# What makes a binder better against a NADH-quinone oxidoreductase subunit?

What is the target? It is subunit E of NADH-quinone oxidoreductase from Candidatus Tectomicrobia, and the chain shown may be one domain of it. Enzymes of this family pass electrons from NADH to quinone. Every structure and outcome here is computed, not measured, so real binding could turn out differently.

Target sequence: MAVELSRESREQIEQLIERYPTRRAVMLPALHIVTKEFQLLDDDVCQAVADVLQLPMVDVKGVATFYDMFPTEPRGKHQLLVCINLPCALNGGRRVLRYLEGKLGIQAGETTPDGRCTLKGLECLAACDRAPMMYVNEDLHGELTEDKLDQLLGGLT

Where does the binder sit? The site mixes greasy and charged surface. The target's F66, Y67, L28 and L125 offer hydrophobic contact, its R19 and R24 are positive, and its D68, E123 and E138 are negative. The binder is an 87-residue miniprotein that meets this surface mainly with its strands, nearby loops and second helix.

Starting binder sequence: GLSMRKALRKLREVINKLDKEVGLKIARFQSKKSQKKYGVILKDKNGNKVVAILIDENGHFDVHAEEDAPLSKEEIKKIFKIVEEMN

Backbone model:
């Protein structure tokens, strides 16, 4: 059975379409709106967004999967996204990833058994001089040390 | 590869133009090897994320507003025109 967006979500997306030069321009706001309504942006949800935007579902799915902030696969309560692109890797990003793997008892790409944390490597070419860096959910943390990592993990609920 | 290097240079050119003409700075940069794309999220002077720009290996831009961007209609038109002219 196809997924239908709530009337509220559909109307919000339709209002945004009027503000911008193209329907494609509102792809990100539309995905944010439906993320608030749904826990997982599976193919059915992406198809529903595509129908409202009158765009191919593959284009919607492509944008949703390009950015790591959208839940296109099941994920833990908290997202730990460690930057491991080459410049960040040269400044300790992979060491941070390995430390977290050991601390959480999982490998990158996995979610802890209790469902609290998902750990992923992020392919980001940050122009930030604060490497090594990690997103904890939407918050960026730089100059990471084991002590900071322990504090960040200890603060998660 | 060489086409992704050209795409990155083209992306940096549009970012520089948006900085000079609109005052936008990089908030986040991302690449995705599986999609052969680069992406950037730009912020205004107050730190608000306002627009995202993706570029593929063929040099084609895809431009999206960010959630709740505090942009006037005039700012929206200017940003999209700059990117489209470089597309």

In the starting model, the binder's F29 rests against the target's L125, its K32 forms a salt bridge with D68, and its A65 pairs backbone to backbone with A25. Each variant below is compared with the parent, meaning the best design so far.

## 1. E13R on helix 1

What happens when a negative side chain on the binder's first helix becomes positive? In the parent, E13 has no lasting contact with the target.

The variant is predicted to bind about as well as the parent, which stays in place. R13 finds no steady partner on the target either, so the reversed charge probably sits too far from the interface to matter.

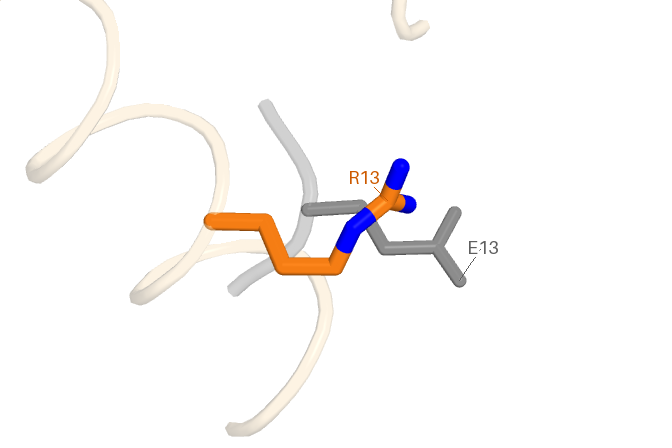
Close-up of E13R, with the old side chain gray and the new one orange; no target residue (blue in these views) is close enough to be drawn. In every panel, a dashed line is a polar contact in that particular model; some don't hold up in repeat predictions, and the text doesn't count them.

## 2. D62E on strand 4

Does an acid one carbon longer serve as well at position 62? The parent's D62 forms a salt bridge with the target's R24.

Predicted binding is essentially unchanged, and the parent is kept. E62 has no steady contact with the target, and the binder's nearby H64 no longer touches M27. The salt bridge may therefore contribute little to the predicted binding.

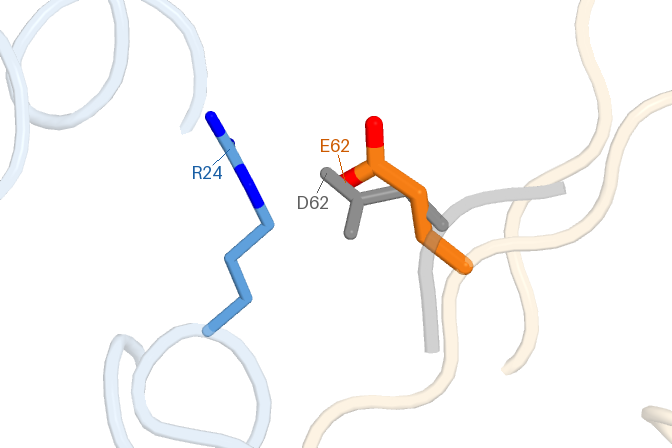
Close-up of D62E with the target's R24.

## 3. F29W on strand 1

Would a larger aromatic ring do more at position 29? The parent's F29 lies against the target's L125.

In silico, the variant performs on a par with the parent, so the substitution is not carried forward. W29 keeps L125 and adds contact with A126. Extra aromatic surface alone does not seem to be what this spot lacks.

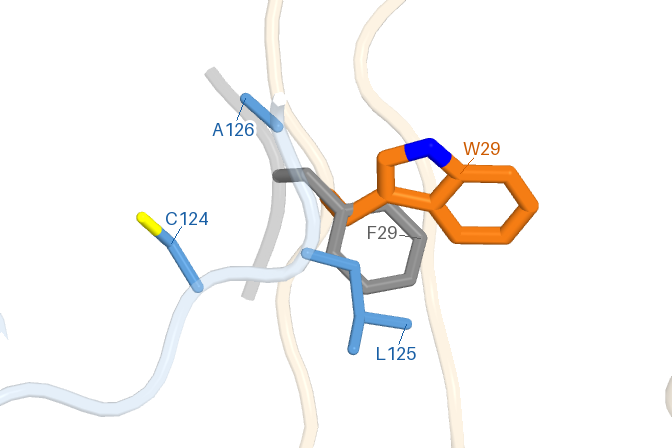
Close-up of F29W with the target's C124, L125 and A126.

## 4. A65R on strand 4

Can position 65 hold a long, charged side chain? The parent's A65 is small, touches the target's Y20 and pairs backbone to backbone with A25.

The variant underperforms the parent in silico by a wide margin, and the substitution is dropped. The model does not settle on a reliable arrangement of the two chains, so there are no new contacts to interpret. Arginine's bulk and charge are probably hard to fit where alanine sits close to the target.

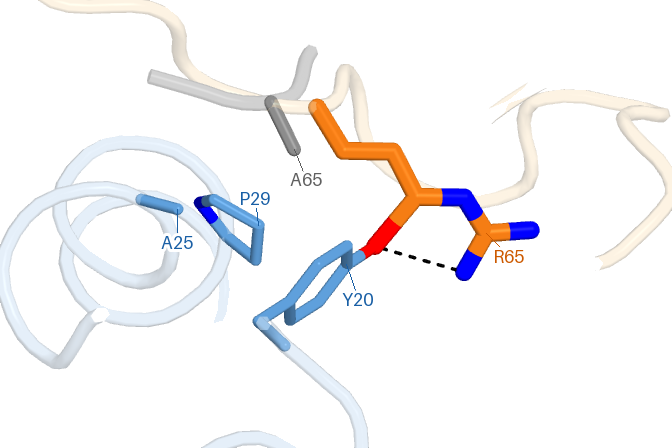
Close-up of A65R with the target's Y20, A25 and P29.

## 5. K33L in the loop after strand 1

Does position 33 need its positive charge? In the parent, K33's backbone hydrogen-bonds to the target's E123, and the residue also rests against it.

The swap leaves predicted binding roughly level, and the parent remains. L33 keeps the backbone hydrogen bond but loses the other contact. A positive side chain facing E123 appears dispensable here.

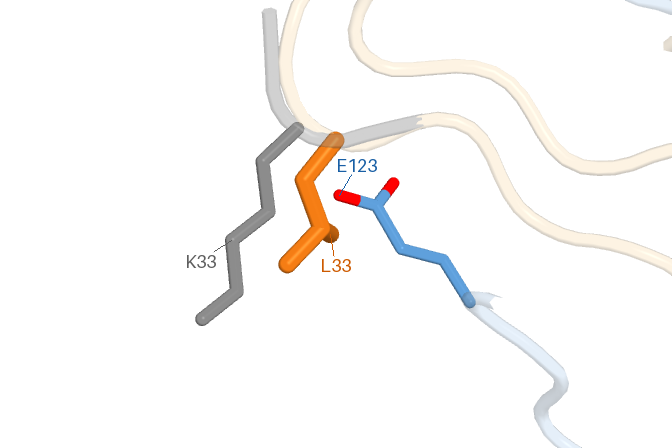
Close-up of K33L with the target's E123.

## 6. A52V on strand 3

Could a slightly larger hydrophobic residue fill more space at position 52? The parent's A52 only grazes the target's L28 and Y67.

The variant is predicted to bind worse, and the parent stays. V52 does make firmer contact with L28 and Y67, but the binder's I41 loses Y67 and its H64 loses M27. The added bulk may gain contact locally at its neighbors' expense.

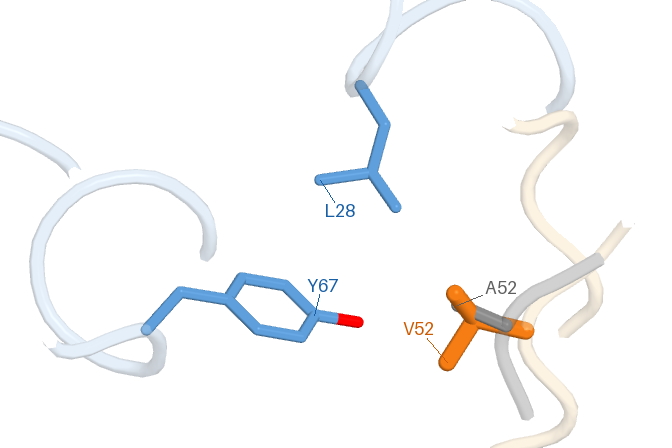
Close-up of A52V with the target's L28 and Y67.

## 7. Q30N on strand 1

Can a shorter amide replace glutamine at position 30? The parent's Q30 lies against the target's F66, and its side chain hydrogen-bonds to F66's backbone and to D68.

Predicted binding hardly moves, and the parent is retained. N30 still covers F66 but makes neither hydrogen bond. Contact with F66 may matter more here than those polar links.

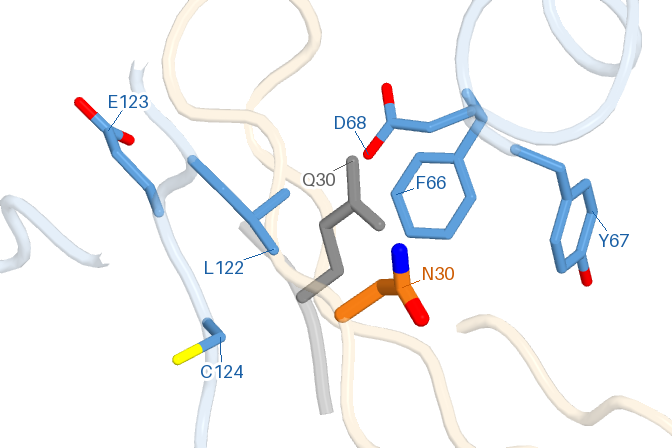
Close-up of Q30N with the target's F66, Y67, D68, L122, E123 and C124.

## 8. K33Y in the loop after strand 1

What if position 33 carries an aromatic ring instead? The parent still has K33, with its backbone hydrogen bond to the target's E123 and its contact there.

The variant neither outperforms nor underperforms the parent in silico, so K33 remains. Y33 only skims E123, without the backbone hydrogen bond. Elsewhere the binder's L8 reaches L125, while Q35 loses its hydrogen bond to G62's backbone. With leucine also tolerated, this position seems permissive.

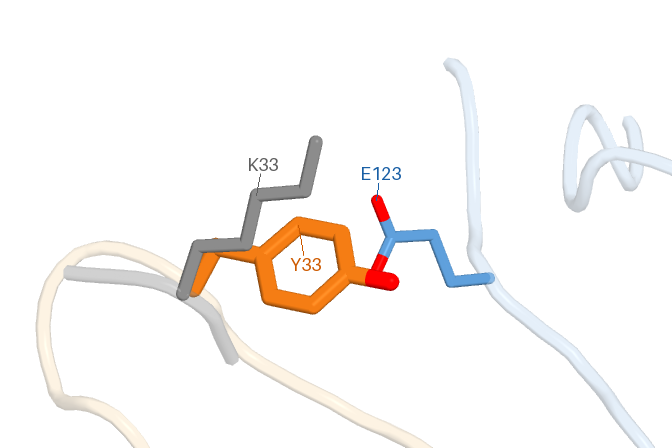
Close-up of K33Y with the target's E123.

## 9. H64K on strand 4

Does a flexible, positive side chain suit position 64? The parent's H64 nestles against the target's M27, L28 and V63.

The variant is predicted to destabilize the complex, and H64 is kept. K64 holds those three contacts and adds A25, but its charge lies close to the target's R24, which is also positive. Repulsion between the two is a likely cost. The binder's Q35 also loses its hydrogen bond to G62's backbone, although the same loss accompanies an unchanged result in K33Y.

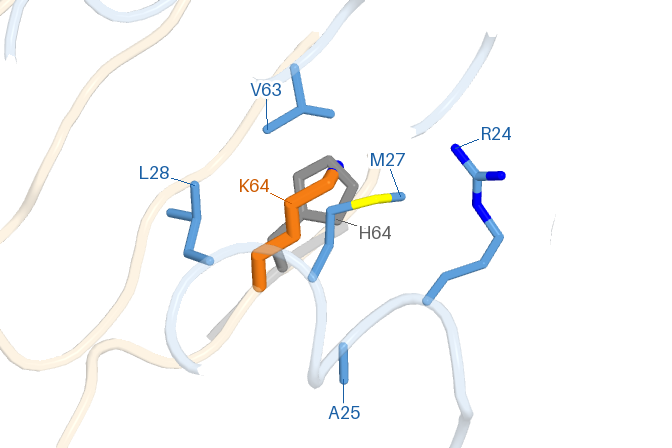
Close-up of H64K with the target's R24, A25, M27, L28 and V63.

## 10. F29M on strand 1

What does a flexible, non-aromatic hydrophobe do at position 29? The parent's F29 touches the target's L125.

This variant outperforms the parent in silico and becomes the new parent. M29 still covers L125 and now pairs with it backbone to backbone, while the binder's K32 gains a hydrogen bond to T65's backbone. Methionine's flexibility may let the strand sit better while keeping the greasy contact.

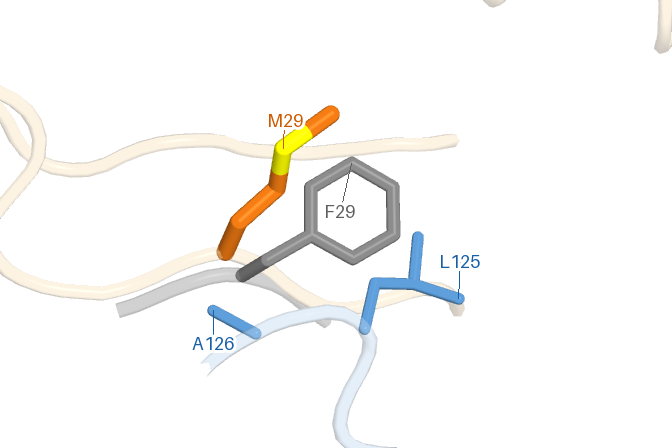
Close-up of F29M with the target's L125 and A126.

## 11. Q35E in the loop before strand 2

Can an acid stand in for the amide at position 35? The parent's Q35 side chain hydrogen-bonds to the target's G62 backbone and to T65, and the residue also lies against F66.

Predicted binding is weaker, and Q35 stays. E35 only brushes T65. The binder's K32 also loses its salt bridge with D68, and H64 its contact with M27. A neutral amide probably suits this polar pocket better than a negative charge.

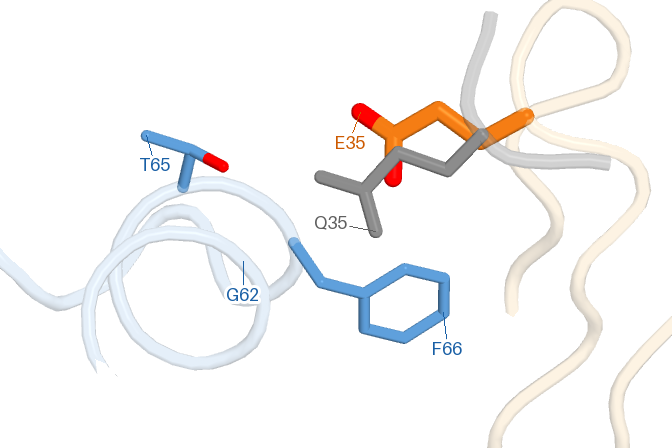
Close-up of Q35E with the target's G62, T65 and F66.

## 12. A52V on strand 3, with M29 present

Does the valine substitution behave differently now that M29 is in the parent? Here A52 rests against the target's Y67.

The variant is again predicted to bind worse, and A52 is kept. V52 touches both L28 and Y67, and the binder's H64 gains a hydrogen bond to R24's backbone, but K37 loses F66. As before, the larger side chain may disturb its surroundings.

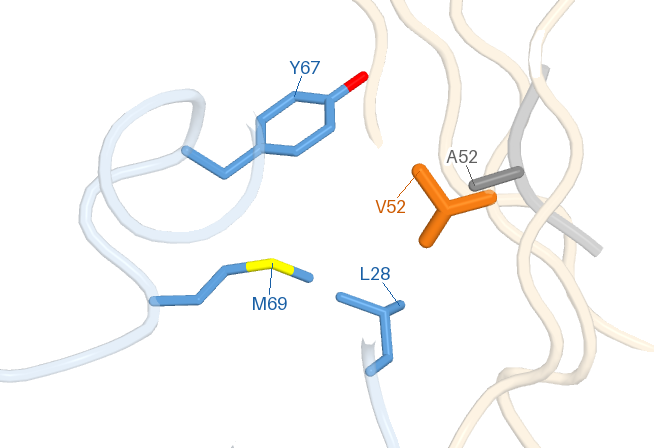
Close-up of A52V with the target's L28, Y67 and M69.

## 13. S31Y on strand 1

What does a large aromatic residue do in place of a small polar one at position 31? The parent's S31 pairs backbone to backbone with the target's E123, and its side chain hydrogen-bonds there too.

The substitution is predicted to stabilize the complex, and the variant becomes the parent. Y31 keeps the backbone pairing and trades the side-chain hydrogen bond for broader contact with E123. That larger surface may explain the gain. Nearby, the binder's K33 gives up its contacts with E123, while H64 now touches R24.

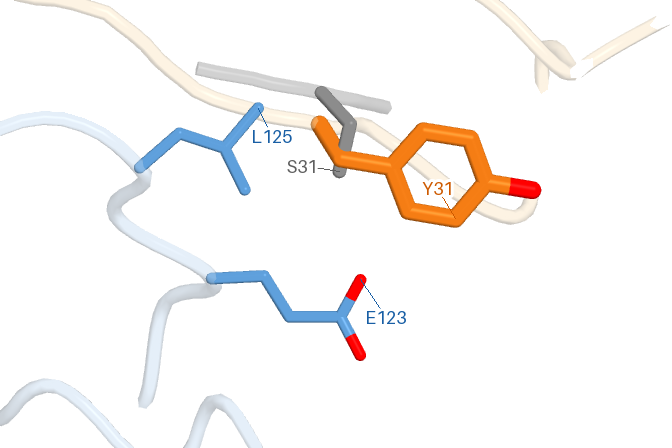
Close-up of S31Y with the target's E123 and L125.

## 14. Q30E on strand 1

Does position 30 accept a negative charge? The parent's Q30 covers the target's F66 and hydrogen-bonds to D68.

Predicted binding is much the same, and the parent is unchanged. E30 still covers F66, although its charge now sits near the like charge of D68. As with asparagine, keeping F66 covered may offset the lost hydrogen bond.

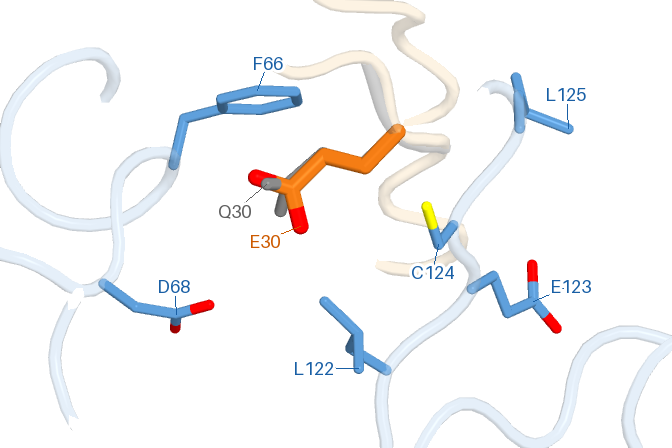
Close-up of Q30E with the target's F66, D68, L122, E123, C124 and L125.

## 15. K49Y in the loop before strand 3

Can an aromatic ring replace the positive charge at position 49? The parent's K49 forms a salt bridge with the target's E138.

The variant underperforms in silico, and K49 remains. Y49 has no steady contact with the target, so losing the opposite-charge pair is a plausible cause. Other contacts shift as well, including the loss of Q30's hydrogen bond to D68, so the cause is not certain.

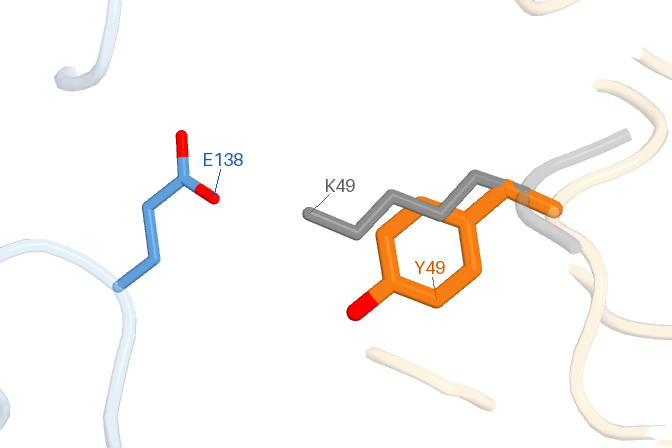
Close-up of K49Y with the target's E138.

## 16. E67D in the loop after strand 4

Does a shorter acid change anything at position 67? The parent's E67 makes only slight contact with the target's Y20 and P29.

The variant is predicted to bind about equally well, so E67 is kept. D67 touches H32 instead, while the binder's D68 loses contact with R19. The contacts do not show clearly why the result holds level.

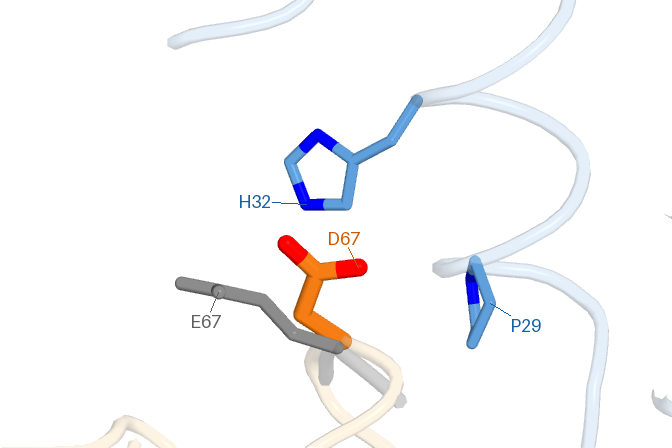
Close-up of E67D with the target's P29 and H32.

## Which design comes out best?

The best design carries F29M and S31Y, and its predicted binding is far stronger than the starting binder's.

Final binder sequence: GLSMRKALRKLREVINKLDKEVGLKIARMQYKKSQKKYGVILKDKNGNKVVAILIDENGHFDVHAEEDAPLSKEEIKKIFKIVEEMN

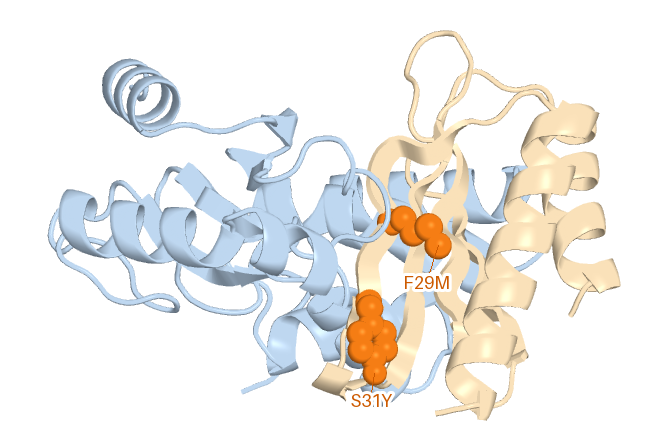
The whole final complex, with the target pale blue, the binder pale orange and the side chains that differ from the start shown as orange spheres.

## What does this target want from a binder?

The predictions favor a first strand that pairs with the target's L125 and E123 and covers its greasy surface. At position 29 they prefer flexible methionine to phenylalanine, while tryptophan brings no gain over phenylalanine. At position 31 they prefer broad tyrosine to serine, a comparison made only with M29 present. Position 30 tolerates glutamine, asparagine or glutamate, all of which keep contact with F66.

Around this strand, the predictions favor a neutral amide at position 35, and a positive residue at 49 to face E138. Small alanine looks best at 52, where valine loses twice, and at 65, where arginine fares far worse. Histidine is preferred to lysine at 64, so extra positive charge near R24 is best avoided.

Other positions look forgiving: 33 accepts leucine or tyrosine, 62 and 67 accept either acid, and 13 lies away from the contacts. The broader lesson is that a new contact helps only if its neighbors keep theirs, and that losing a single polar link need not weaken predicted binding.